User: My target is a LysM domain-containing protein from Microbacteriaceae.

Target sequence: MAEAPAPELTGNPEVPAEPIPEGPAVDLGAIPGAQAAPEYDGAGNPISYTVIEGDSFFDIAQRFDLPMQQLLRMNPKVAGLGEDIYLRQVINLDWTKTG

Starting minibinder: SKEIERTVKFLISFYYLLADYAKENPGPFPFMAAKEFKKNVEKLIDLLGEDAKDVRELLKGYTVESFEKLENVEFFLVELLRAYKSYKERIANQ

Structure prediction before any mutation:
């Protein structure tokens, strides 16, 4: 009778049960959707990214080698899944902070 | 390769994010999220080459709108993780 609940992700043996471990941003270089120069700290680590025309949150995550869950945790002011970021919005890239 | 590993990691994280989103948000995922997921499915298929040829064939029947549903997101993630395992086994034997 009862409709089965939505599949539990951790029930599929091929999908890792653990969240992706967090780590620091690594600038893999400009890509379509993430073409601006980030801000760097004194050691050369990327620490923030200012959104320009044509950027997407998803491309920013990929350029800086950050899992989506991690980048959203680092940017609690970003709504939803990041689909509606806006021009001049500053995205925090420093994984030790929330921006 | 490192790009393959990065893309796998990104897809897994994105999948868990979408699964959590679906718990609180009935209905289709935002179009741009579905589009981005599909783009990364395509990317990983291309990176895995022959190990993903069956997944590439399966993808022909799916649109961006198809990826607005968690079941299709999960289906392709699972198929790609199987292809990735095949890839790793193949290169370990070279």

Where is the site?

Expert: It spans the target's helical F58, Q62, M68 and Q69 and nearby loops, including V15 to I20, P67 and L81. All structures and binding effects here are model predictions, so experiments might disagree. Each round edits the template, the best binder so far.

User: Binder E74 grazes target L9. Is E74D worth synthesizing for tighter binding?

Expert: No, it is predicted to bind worse. Aspartate makes no steady contact, perhaps being too short, and binder R6 stops packing against target D65.

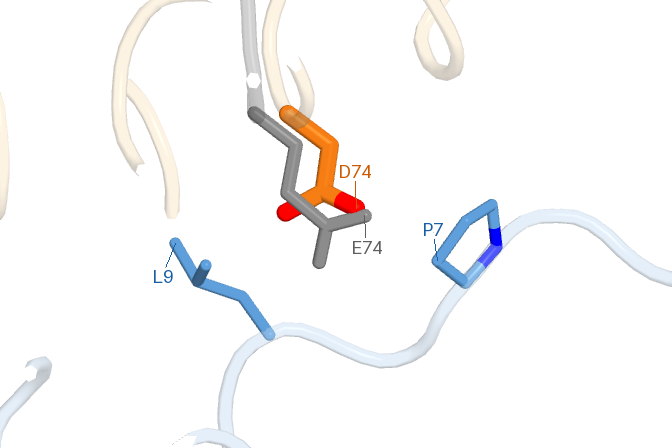
E74D near target P7 and L9, with the old side chain gray, the new orange and target residues blue. Each close-up shows one of several predicted models, with close polar atoms joined by dashes; the text follows the consensus of the predictions, so the two can differ.

User: Binder Y16 touches target V15 and hydrogen-bonds to P16's backbone; K69 has no steady contact. Are Y16L and K69N expected to increase affinity?

Expert: Yes, an increase is expected, making this the template. Leucine meets target A17, the pose shifts, and binder D20 hydrogen-bonds to target Q69. N69 stays off the interface, so leucine is the likelier cause, though neither edit is isolated.

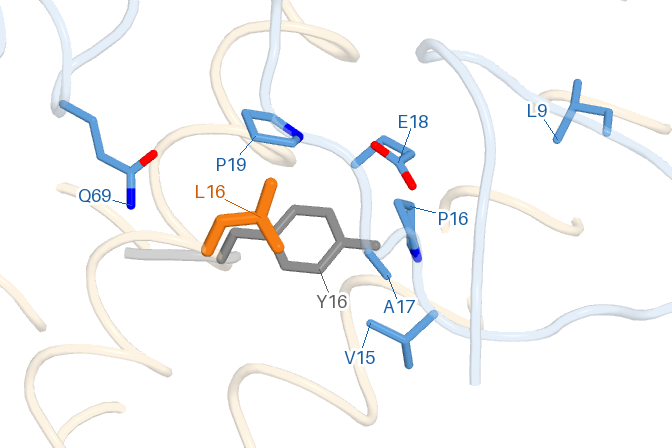
Y16L beside target V15, P16 and A17.

User: Binder F10 rests on target Q62 and M68, M32 grazes F58 and E83, and K85 touches L9. With F10S, M32S and K85D, is the complex more or less stable?

Expert: Far less stable, by prediction. The pose moves, S10 only brushes target Q62, and D85 loses L9. Losing the ring's nonpolar surface is one plausible cause.

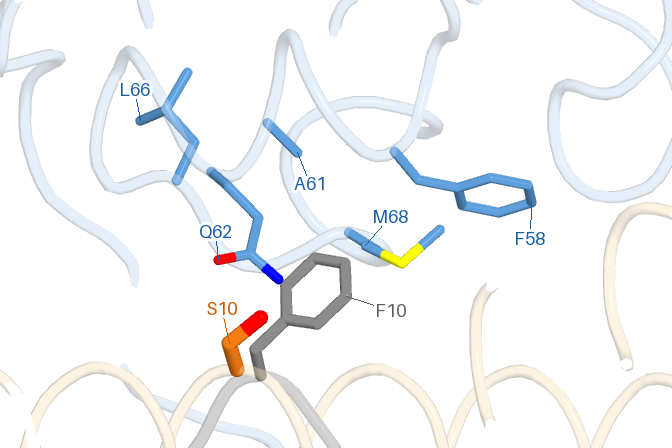
F10S near target Q62 and M68.

User: Binder Y84 has no steady contact, while F10 lies against target Q62 and M68. Will F10L with Y84F bind worse?

Expert: Yes, far worse in the prediction. F84 stays clear of the target, and leucine keeps Q62 but loses M68, suggesting that greasiness alone cannot replace the ring.

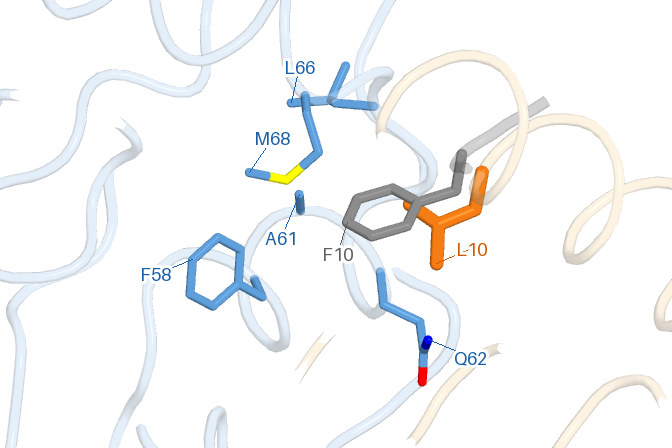
F10L near target Q62 and M68.

User: Binder Y15 touches target V15, and P30 touches target L81 and E83. Rate Y15F with P30V: helps, hurts or neutral?

Expert: It hurts predicted binding badly. F15 keeps its contact, but V30 loses target L81, the pose shifts and binder D20's hydrogen bond disappears. Proline's rigidity may support this binder loop.

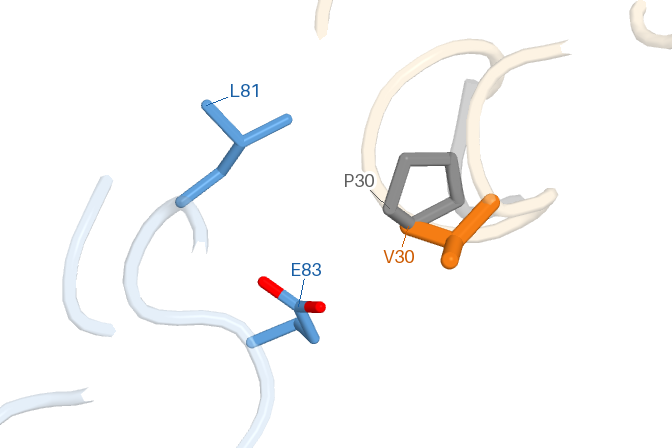
P30V beside target L81 and E83.

User: Binder S13 sits against target P67. Is S13Y worth making?

Expert: No, predicted binding is far worse. Tyrosine adds target I20 and a hydrogen bond to Q69, but the pose shifts and binder I12, Y15 and D20 lose contacts. The ring probably crowds a tight spot.

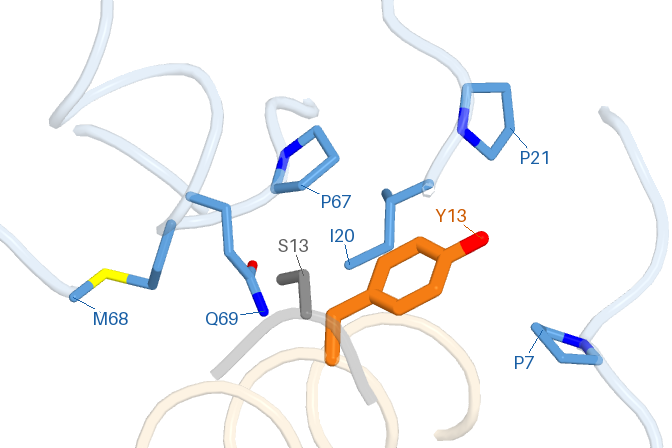
S13Y among target I20, P67 and Q69.

User: Binder L16 touches target A17, and K43 brushes Q62. Should L16K with K43T raise affinity?

Expert: No, a large decrease is expected. No reliable pose emerges, so contacts cannot explain it.

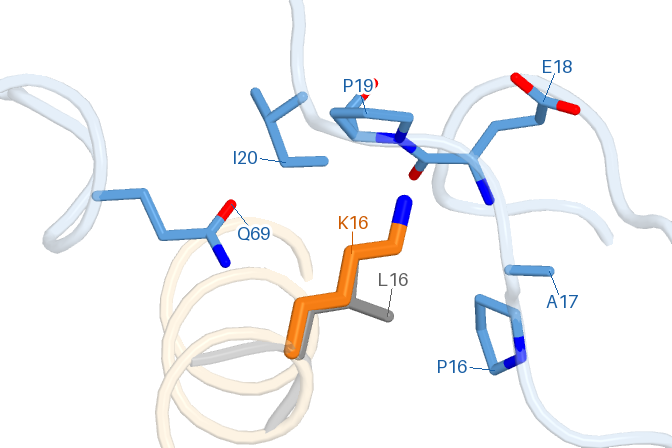
L16K overlaid on the template's pose, near target A17, E18 and Q69.

User: Binder L17 nestles among target M68, Q69, L72 and L81; L58 has no steady contact, and E74 now touches V15. How do L17S, L58K and E74K affect the complex's stability?

Expert: It is predicted to be more stable, and all three enter the template. Serine barely reaches leucine's partners, K58 grazes target A4, and K74 keeps V15. Binder F10, F14 and L16 gain target A61, M68 and Q69 respectively. A smaller residue may let the helix settle closer, or the lysines may suit this acidic target.

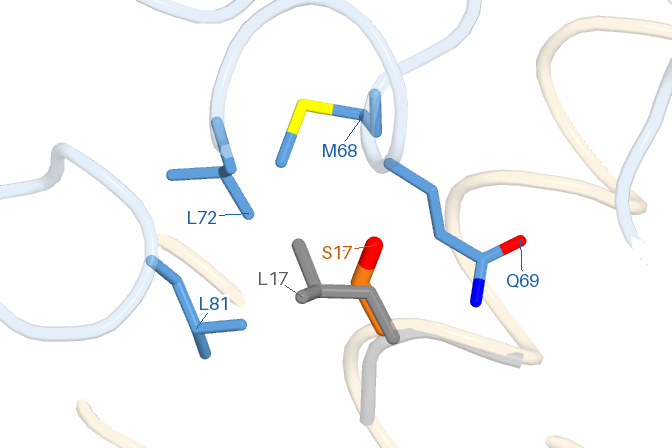
L17S among target M68, Q69, L72 and L81.

User: Binder F10 now covers target F58, A61, Q62 and M68; D54 has no steady contact. Does F10L with D54N bind worse?

Expert: Yes, far worse by prediction, without a dependable pose. Both F10L variants fare badly with different partner edits, which casts suspicion on the leucine.

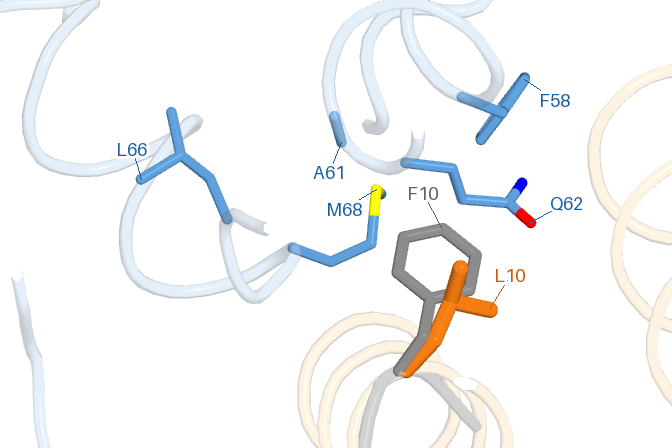
F10L overlaid on the template's pose, near target F58, A61, Q62 and M68.

User: Binder F14 touches target F58 and M68, L16 touches A17 and Q69, and S17 skims M68, Q69, L72 and L81. How do you rate F14L, L16Y and S17L?

Expert: Together they hurt predicted binding. Y16 and L17 recover much of their earlier contact, but L14 misses target M68, and binder S13 loses its hydrogen bond to Q69's backbone. Bulk at 16 and 17 may hold the helix away, though F14L could also be responsible.

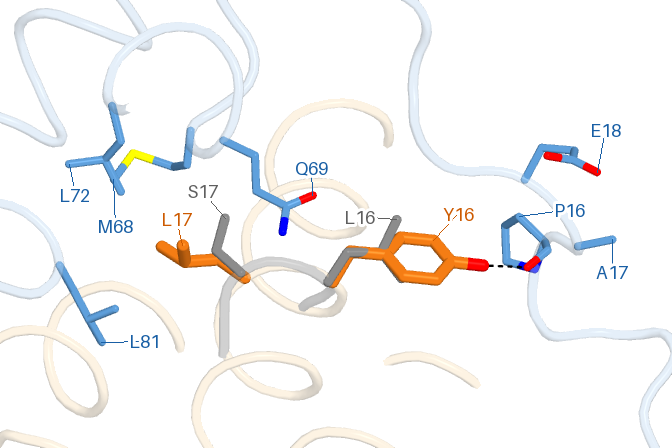
L16Y and S17L near target P16, M68, Q69 and L72.

User: Binder E36 lies against target F58, close to D59. Is E36H worth synthesizing?

Expert: Likely yes: predicted binding improves, and it becomes the template. Histidine keeps target F58, which binder A33 now touches too. Removing a negative charge beside D59 probably relieves repulsion.

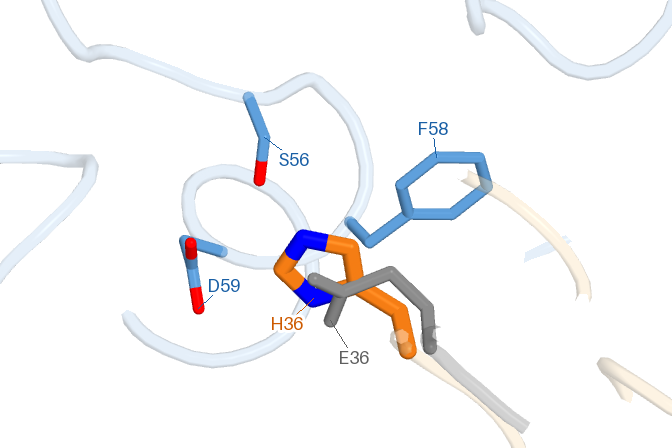
E36H beside target F58 and D59.

User: Binder F10 touches target A61, Q62 and M68, F14 touches F58 and M68, and A33 touches F58. Is higher affinity expected from F10D, F14W and A33R?

Expert: No, a steep drop is expected, with no trustworthy pose. Charge and extra bulk plausibly disrupt this largely nonpolar patch, but no single edit can be blamed.

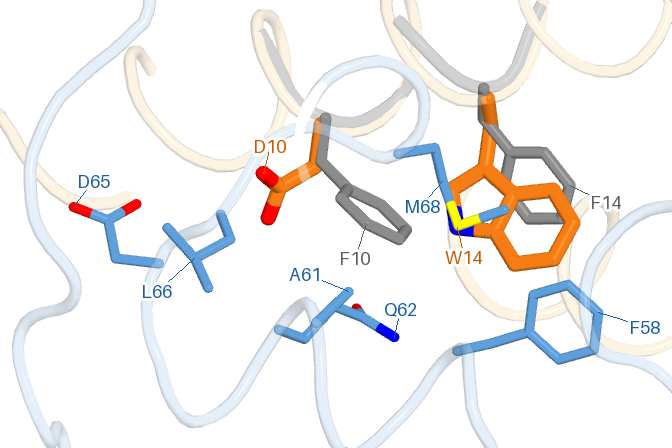
F10D and F14W overlaid on the template's pose, near target F58, Q62 and M68.

User: Binder S13 touches target P67 and hydrogen-bonds to the M68 and Q69 backbone; Y21 touches target L81, and P30 touches E83. Would S13F, Y21E and P30G make the complex more or less stable?

Expert: Much less stable in the model, with no convincing pose. That fits the crowding inferred for S13Y, though the other edits may contribute.

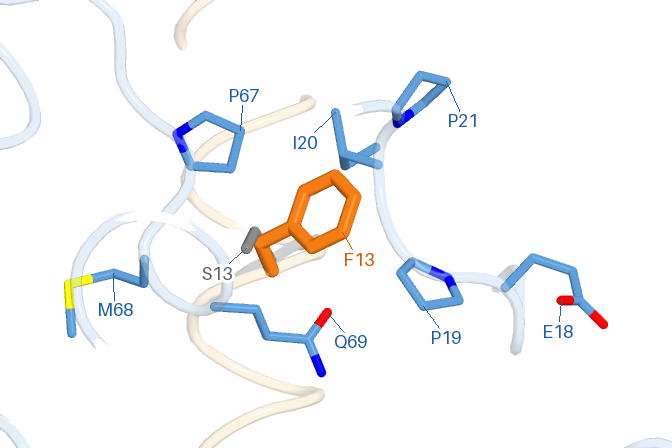
S13F overlaid on the template's pose, near target P67, M68 and Q69.

User: Binder S17 now hydrogen-bonds to target Q69's backbone. Binder L77 and L81 touch target V15, the latter also P16. Will S17T, L77Q and L81N bind worse?

Expert: Yes, worse is the prediction. Threonine keeps the hydrogen bond, but the pose shifts and Q77 and N81 move to target L9. Polar amides probably cover V15 less well than leucines.

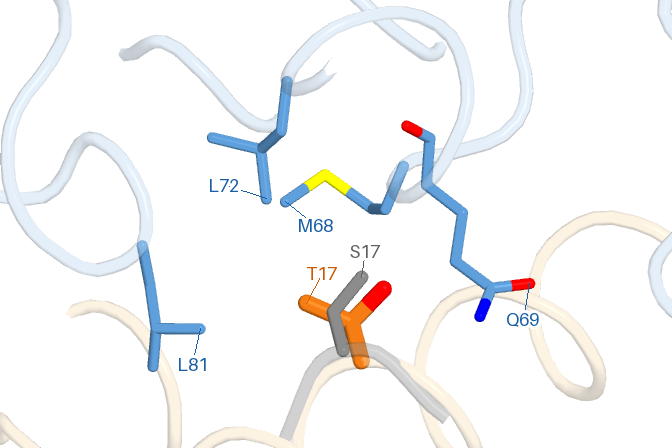
S17T beside target M68, Q69 and L72.

User: Binder F10 contacts target A61, Q62 and M68. Does F10Y help, hurt or neither?

Expert: It hurts predicted binding. Tyrosine keeps those partners and adds a hydrogen bond to target F58's backbone, so contacts don't explain the loss. Burying a hydroxyl may cost more than that bond repays.

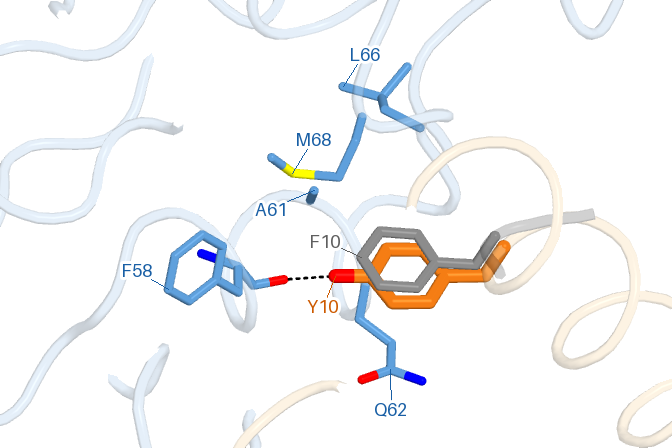
F10Y among target F58, A61, Q62 and M68.

User: Binder L16 touches target A17 and Q69, and P30 touches E83. Is L16K with P30G worth making?

Expert: No, weaker binding is predicted. Lysine hydrogen-bonds to the target backbone from P16 to E18, while glycine only grazes E83. Shedding water from lysine, or loosening the binder loop, may outweigh those bonds.

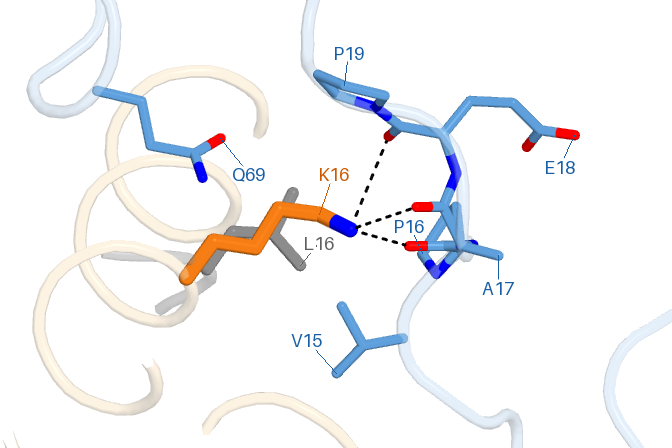
L16K beside target P16, A17 and E18.

User: Which design is best overall, and what does this target want?

Expert: The design carrying Y16L, L17S, E36H, L58K, K69N and E74K is predicted to bind far better than the start, with a confidently modelled interface.

Final sequence: SKEIERTVKFLISFYLSLADYAKENPGPFPFMAAKHFKKNVEKLIDLLGEDAKDVREKLKGYTVESFENLENVKFFLVELLRAYKSYKERIANQ

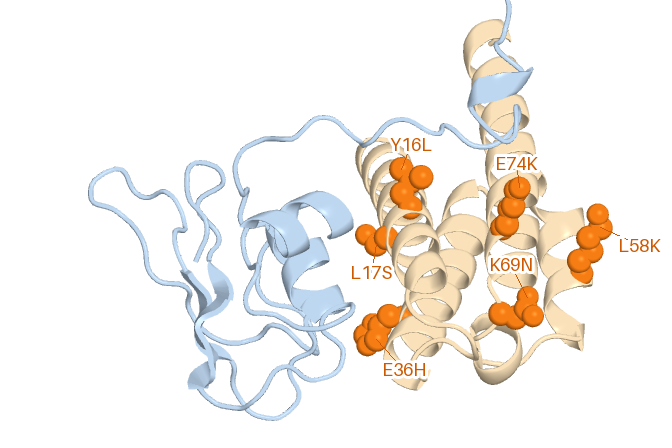
The final complex, with the target pale blue, the binder pale orange and changed side chains as orange spheres.

The predictions favor a first helix with phenylalanines at binder 10 and 14 over the target's F58 to M68 patch, small serines at 13 and 17 bonding to the backbone around target Q69, and leucine at 16. They also favor histidine at binder 36 near target D59, which forms a salt bridge with binder K39, along with proline at 30 and leucines at 77 and 81 against target V15. Several of these preferences rest on combined edits. The clearest things to avoid are a bulky ring at binder 13, a negative charge at 36 and replacing F10, even with tyrosine.